Side-chain replacements in an antibody Fv against a peptidylprolyl isomerase

The target was a peptidylprolyl isomerase from Dikarya: MHFSTPLFLTLASVVSLAFAEVNIEVTKTVECTRKTQRGDTIEVHYRGTLAADGSEFDASYNRGKPLSFRVGQGMVIKGWDEGLLDMCVGEQRTLTIPPDFAYGDRGMPPVIPPKATLIFTTELMGIDGVKKDEL

The starting Fv, numbered sequentially along each chain, was: VH: QITLKESGPTLVKPTQTLTLTCTVSGFEVSEYILNWIRQPPGKALEWLGVIARNDAKLYNAAFMSRLTITKDNSKNQVVLTMNNMDPVDTATYYCARQDFPPASFALDYWGQGTLVTVSS VL: DIQMTQSPSSLSASVGDRVTITCKASQDIKDYLAWYQQKPGKAPKLLIYDADNRHTGVPDRFSGSGYGTDFTFTISSLQPEDIATYFCQQDYGEPWTFGQGTKLEIK

Modelled complex:
């Protein structure tokens, strides 16, 4: 008795490319009442690496001070503008940022290659204009 | 106040080497990407090259055989060196600031430029 | 190299007019396009980046739009201080290239 096994072609590989979101992993939790929101000026320590090979392209720690910027206003890549909202002072997050939320197809040569996924470890150091007793 | 200022010779003879210095104030060259751009008289701007804050460099292929960009963090300066100058290299030379990841891509501040004439 | 073609090469308009300048790329550059203003004898100034984002401190009358190969820069109500040359730049593929510029005059 011969069994014929039908050949199934798996066409699922294209579907996996539709997902392009920032992955936010909270690595140190802090409880607070005042969290970051769009338009806040925030102070962030970070370390940035390329997902492909783990090489570091930048770290604020090497400059001895955090980066200060207004979140949600397009001053930084989309992954930061989205991934650093609803964050407590002292909280740490690892952001895995696909190219559509970073530097896209162009990259930022010679530092960021085309189509690069970026990994940022981040720590919120403060929100400007927010008193200590409001945190 | 953020400023960039190009300085160096305004007249160079053919075959000589041009050295231009961009001195900046209001920010540290160690924190930004610095570009050199030129504009020949009556022509479009031409991008020459860039030096990133980690000293990585990128040059326009048309100029890379004779172009060197360096920086001196202690003097807050970026230096353009261009060998074997020719009359077609007559142009106004600019330095310009570009932010670094995670910032958005932009050439947000430029120097006033310096005209370099190449002639006998 | 990616060529950037602006039109018109020059134009005259009255104060209060809506002004439109176009820039066409020789290939798809997504939205990786910037617009600069250069007044006579002055350094270029960034106005618009990534096709439609105003740089900090740029007045609301300046705007940009487009994706792919066709891009538009608009001044909604021309002011006397807007006399300048305007040019686009693609930052999608090296070498990063510029349009030839559009000279804007007030009549």

All structures and binding outcomes here were computed, not measured.

The first design, light Y32W in CDR-L1, ranked about level with the start, which remained the template, meaning the best design so far. Tyrosine had rested against target R106, and tryptophan also reached Y103 and G104. However, the salt bridge from light D50 to target R106 was among the contacts lost, which may have offset the gain.

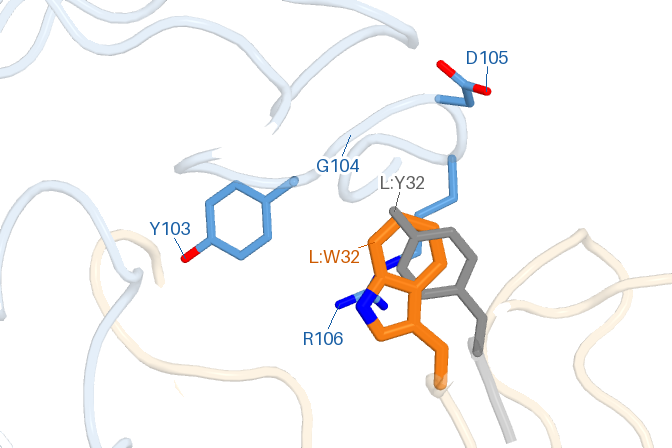
Light Y32W beside target Y103, G104, D105 and R106, with the old side chain gray, the new one orange and the target's residues blue. Throughout, dashed lines are the polar contacts of just the one model drawn; the description keeps to bonds found in a majority of the models.

Light T56Y in CDR-L2 left predicted affinity essentially unchanged and was not kept. Threonine had only grazed target M75, and tyrosine found no lasting partner, suggesting a peripheral position. A backbone hydrogen bond between heavy S104 and target M75 disappeared at no evident cost.

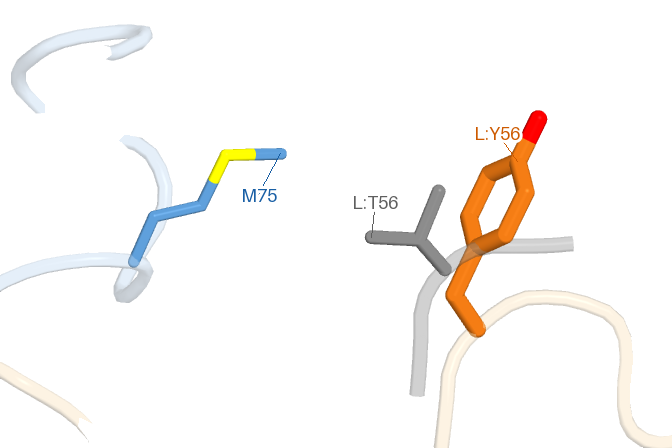
Light T56Y, shown with target M75.

With heavy A103M in CDR-H3, predicted affinity increased. Alanine had offered a backbone hydrogen bond to target Y103. Methionine preserved it and laid its long, flexible side chain against target L67, M75 and V76, probably covering hydrophobic surface beyond a methyl group's reach. This design became the template.

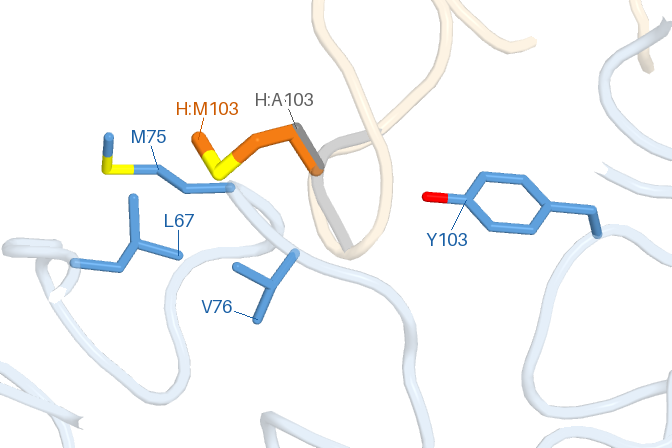
Heavy A103M with target L67, M75, V76 and Y103.

Heavy P101G, in the same loop, was predicted to destabilize the complex and was dropped. The proline ring had nestled among target F57, Y103, M108, V111 and I112, whereas glycine made only a backbone hydrogen bond to Y103. Neighboring heavy P102 lost contacts too, so removing the ring probably both emptied a hydrophobic space and loosened the loop.

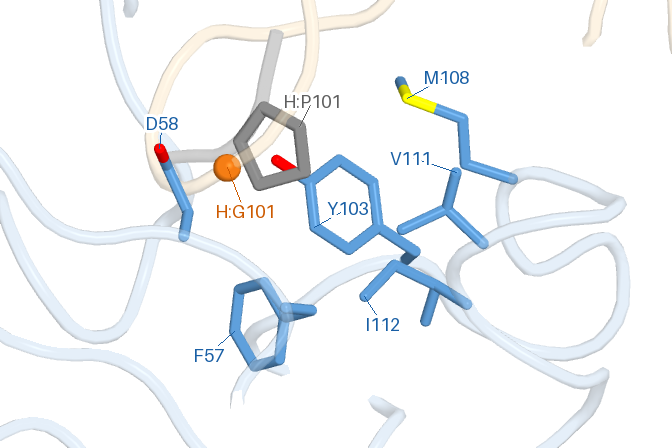
Heavy P101G among target F57, Y103, M108, V111 and I112.

Heavy M103P came out behind the template in the prediction. Methionine's contacts with target L67, M75 and V76 vanished, and the backbone hydrogen bond switched from target Y103 to R106. Heavy P101 also parted from target F57, Y103 and M108. Proline lacks an amide hydrogen and restricts the backbone, which may have forced a less suitable loop shape. Methionine stayed.

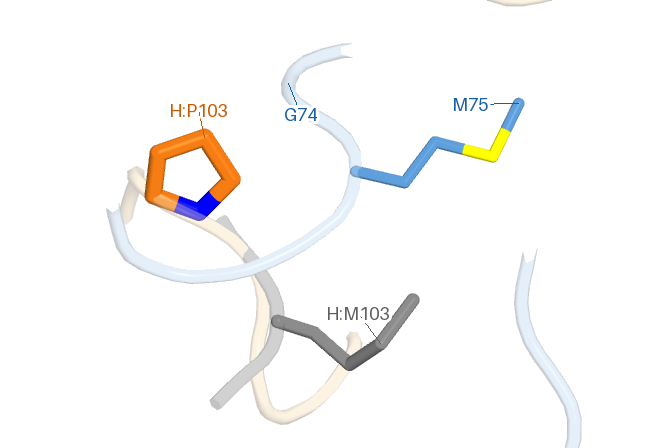
Heavy M103P near target G74 and M75, with the old binder laid onto the new pose.

One residue along, heavy S104P was predicted to stabilize the complex. Serine had hydrogen-bonded to the backbone of target G74 and M75, and proline traded those bonds for nonpolar contact with M75 and V76. A few contacts lapsed elsewhere, but the ring may have suited this greasy patch better or held the loop in a useful shape. It joined heavy A103M in the template.

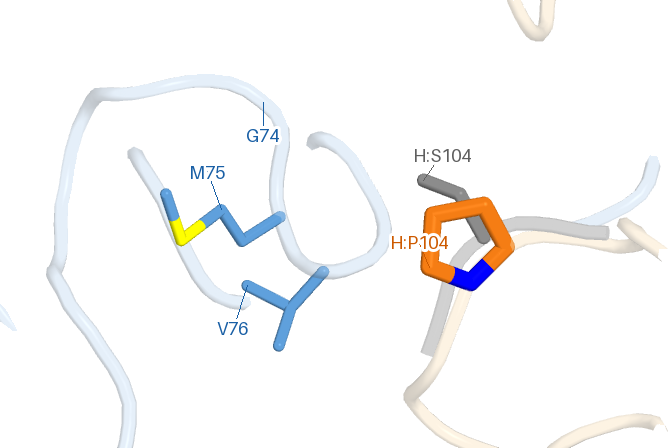
Heavy S104P beside target G74, M75 and V76.

Heavy R53W in CDR-H2 was expected to enhance affinity. Arginine had formed a salt bridge with target D58, but also sat near the like charge of target R63. Tryptophan lay against target F57, D58 and V111 and hydrogen-bonded to the F57 backbone. Relief from repulsion and a broad aromatic surface plausibly outweighed the lost salt bridge, and the replacement was carried forward.

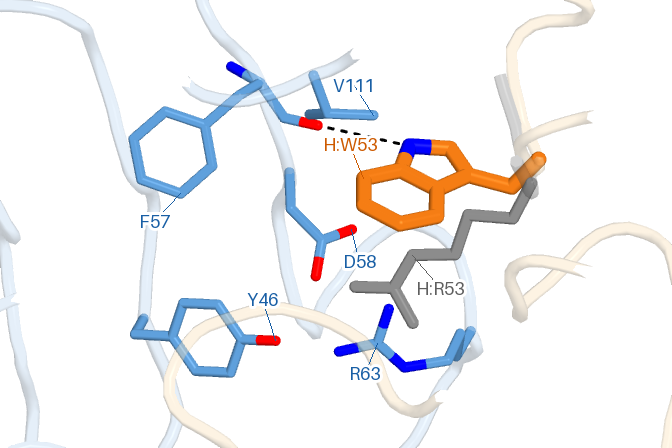
Heavy R53W with target Y46, F57, D58, R63 and V111.

Heavy K57I, also in CDR-H2, made no appreciable difference to the ranking, so lysine was retained. Both side chains merely brushed target P110, apparently too lightly for the change from charged to hydrophobic to matter.

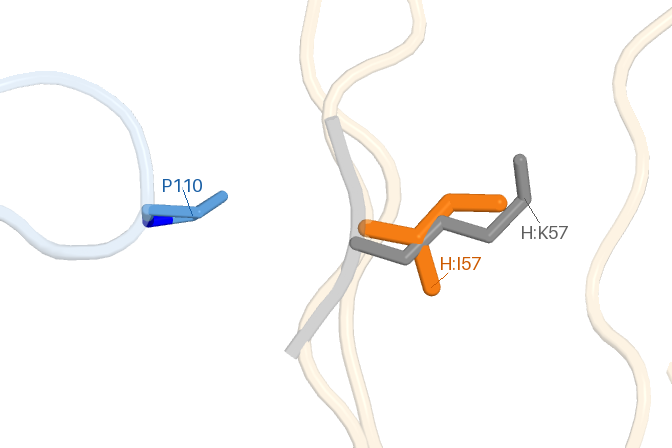
Heavy K57I, shown with target P110.

Predicted affinity decreased with heavy P102T in CDR-H3. Proline had been surrounded by target Y46, L67, V76, I77 and W80, with its backbone hydrogen-bonded to I77 and Y103. Threonine touched only target M75. This aromatic and aliphatic pocket seemed to prefer a compact nonpolar ring to a hydroxyl-bearing side chain, and the template kept its proline.

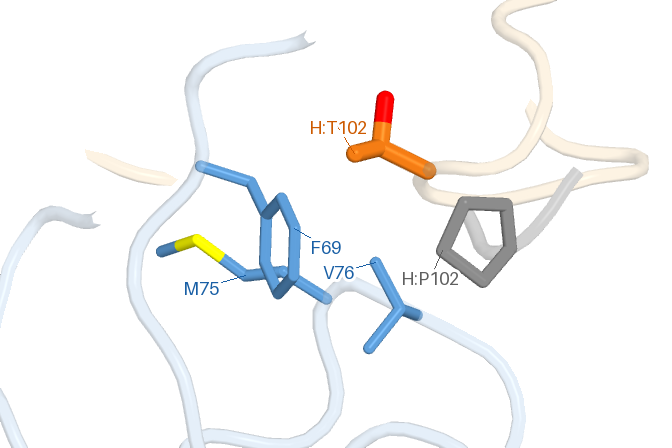
Heavy P102T near target F69, M75 and V76, with the old binder superimposed on the new pose.

Light K30G in CDR-L1 came out about even with the template and was set aside. Lysine had made a salt bridge with target D105, while glycine had no consistent contact. The charge pair apparently contributed little, as can happen when water competes for both partners.

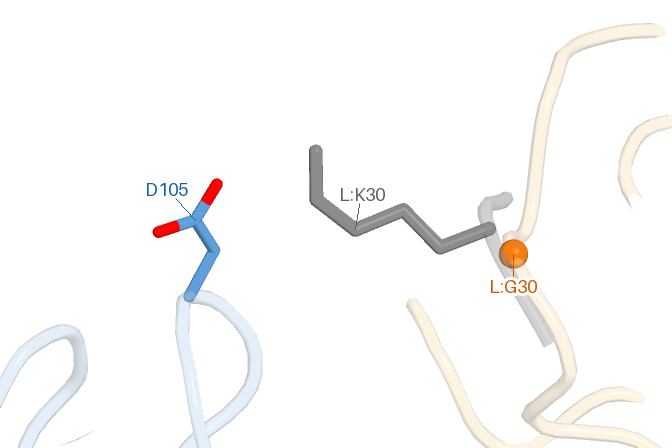
Heavy-atom view of light K30G with target D105.

Back in CDR-H3, heavy F105V ranked better and entered the template. Phenylalanine had leaned on target R106 and M108, and valine kept both while adding target Y103. The smaller, branched side chain may have let the loop settle more snugly against this surface.

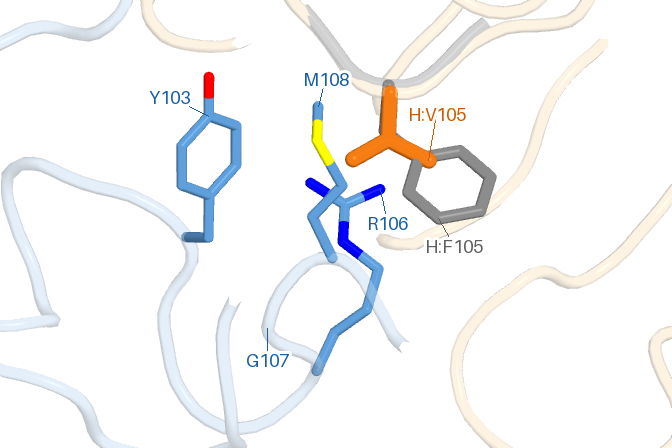
Heavy F105V with target Y103, R106, G107 and M108.

Light D50Y in CDR-L2 was expected to reduce affinity. Aspartate's salt bridge with target R106 became a hydrogen bond from neutral tyrosine, which probably compensated the arginine's positive charge less well. Unlike the charge at light 30, this one seemed to matter, and aspartate stayed.

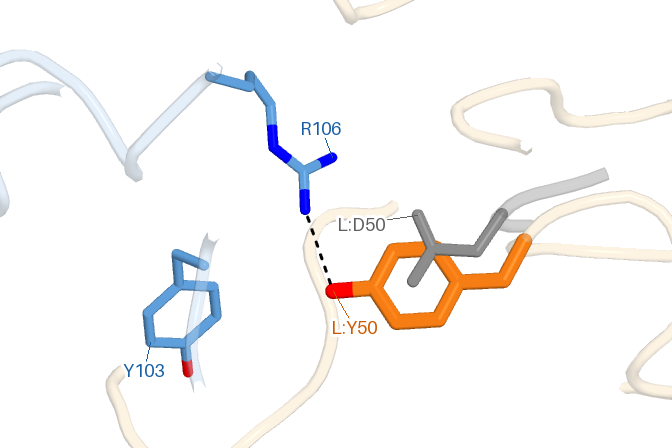
Light D50Y beside target Y103 and R106.

Predicted affinity held roughly steady with light Y92L in CDR-L3. Tyrosine had touched target D105, and leucine touched both D105 and R106. Extra nonpolar contact with this charged stretch brought no clear benefit, so the template was unchanged.

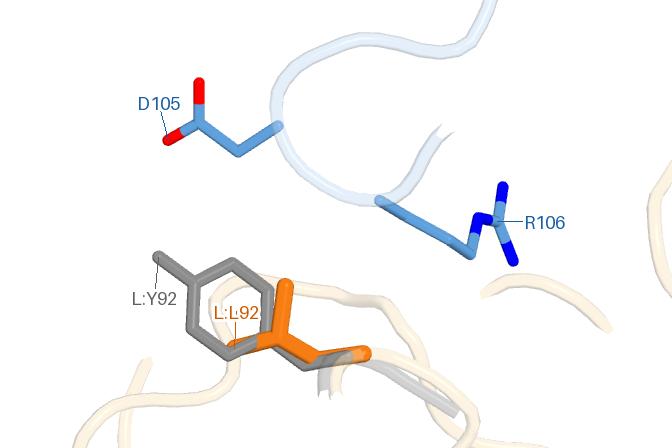
Light Y92L with target D105 and R106.

Heavy M103Q ranked alongside the template and was not adopted. Glutamine contacted target L67 and made the backbone hydrogen bond to target Y103, just as methionine did by this stage. Taken with alanine and proline, this suggested that reach and an unconstrained backbone mattered more here than a strictly hydrophobic side chain.

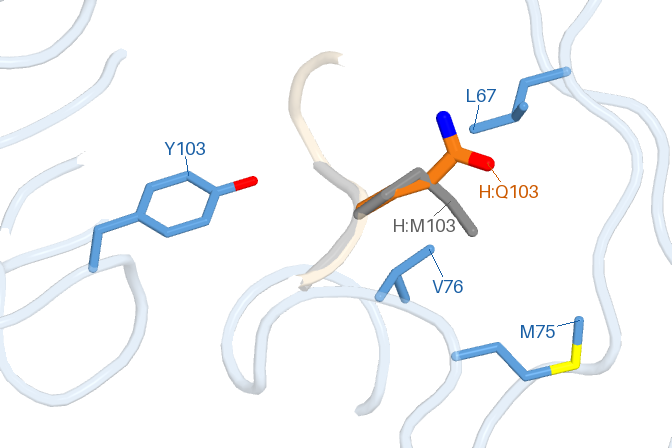
Heavy M103Q with target L67, M75, V76 and Y103.

Heavy P102S came out far behind in the prediction and was discarded. Like threonine, serine gave up proline's pocket contacts and backbone hydrogen bonds and touched only target M75. The binder also shifted on the target, and heavy L58 lost its contact with target P109. Serine has even less nonpolar surface than threonine, which could account for the larger penalty.

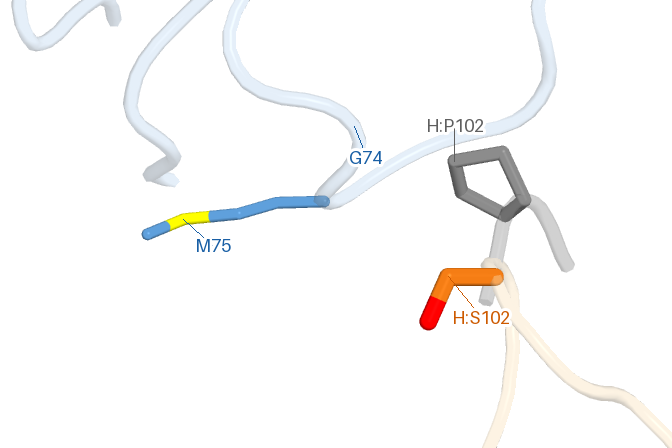
Heavy P102S near target G74 and M75, with the old binder overlaid on the new pose.

With heavy P101Y, predicted affinity decreased sharply, and proline was retained. Tyrosine lay against target V76 and I77 instead of F57, Y103, M108 and I112, and the backbone hydrogen bond to target Y46 was gone. Heavy P102 lost touch with target Y46 as well. The phenol ring was probably too large for the space proline had filled.

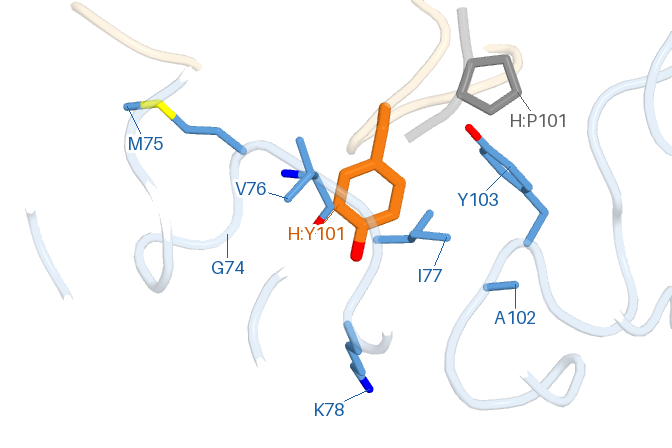
Heavy P101Y near target M75, V76, I77 and Y103, with the old binder laid onto the new pose.

Heavy P101F was predicted to destabilize the complex greatly and was not kept. Phenylalanine retained proline's hydrophobic partners and also pressed against target Y46, D58 and F120. Yet the backbone hydrogen bond to Y46 was lost, and heavy P102 no longer nestled against target Y46 and I77. The bulky ring may have gained its contacts by crowding its neighbor, while also giving up proline's rigidity.

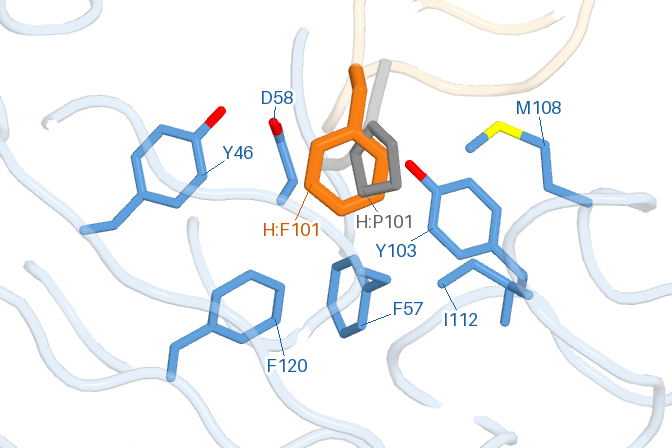
Heavy P101F among target Y46, F57, D58, Y103, M108, I112 and F120.

The best design overall carried heavy R53W/A103M/S104P/F105V. It ranked far better than the start, and its interface was predicted with confidence.

Its sequence was: VH: QITLKESGPTLVKPTQTLTLTCTVSGFEVSEYILNWIRQPPGKALEWLGVIAWNDAKLYNAAFMSRLTITKDNSKNQVVLTMNNMDPVDTATYYCARQDFPPMPVALDYWGQGTLVTVSS VL: DIQMTQSPSSLSASVGDRVTITCKASQDIKDYLAWYQQKPGKAPKLLIYDADNRHTGVPDRFSGSGYGTDFTFTISSLQPEDIATYFCQQDYGEPWTFGQGTKLEIK

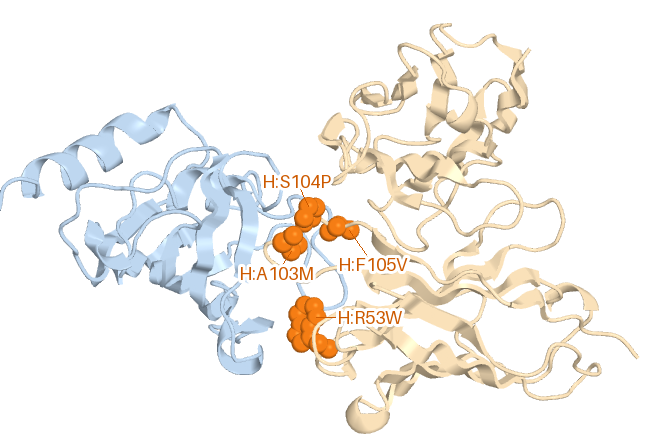
The whole final complex, with the target pale blue, the binder pale orange and the side chains that differ from the start as orange spheres.

Above all, the predictions favored prolines at heavy 101 and 102, the first against target F57, Y103, M108 and I112, the second against target Y46, L67, V76, I77 and W80. Further along CDR-H3, they preferred a long, flexible methionine or glutamine at heavy 103 reaching target L67, proline at heavy 104 beside target M75, and a compact valine at heavy 105. Outside that loop, they favored tryptophan over arginine at heavy 53, near target F57 and R63, and a negative charge at light 50 facing target R106.

The replacements to avoid, by these predictions, were glycine or large aromatics at heavy 101, small polar residues at heavy 102, proline at heavy 103 and tyrosine at light 50. Those tried at heavy 57 and light 30, 32, 56 and 92 made little difference. Predicted affinity seemed to depend more on keeping the heavy 101 and 102 prolines seated, with well-fitting side chains around them, than on simply adding contacts.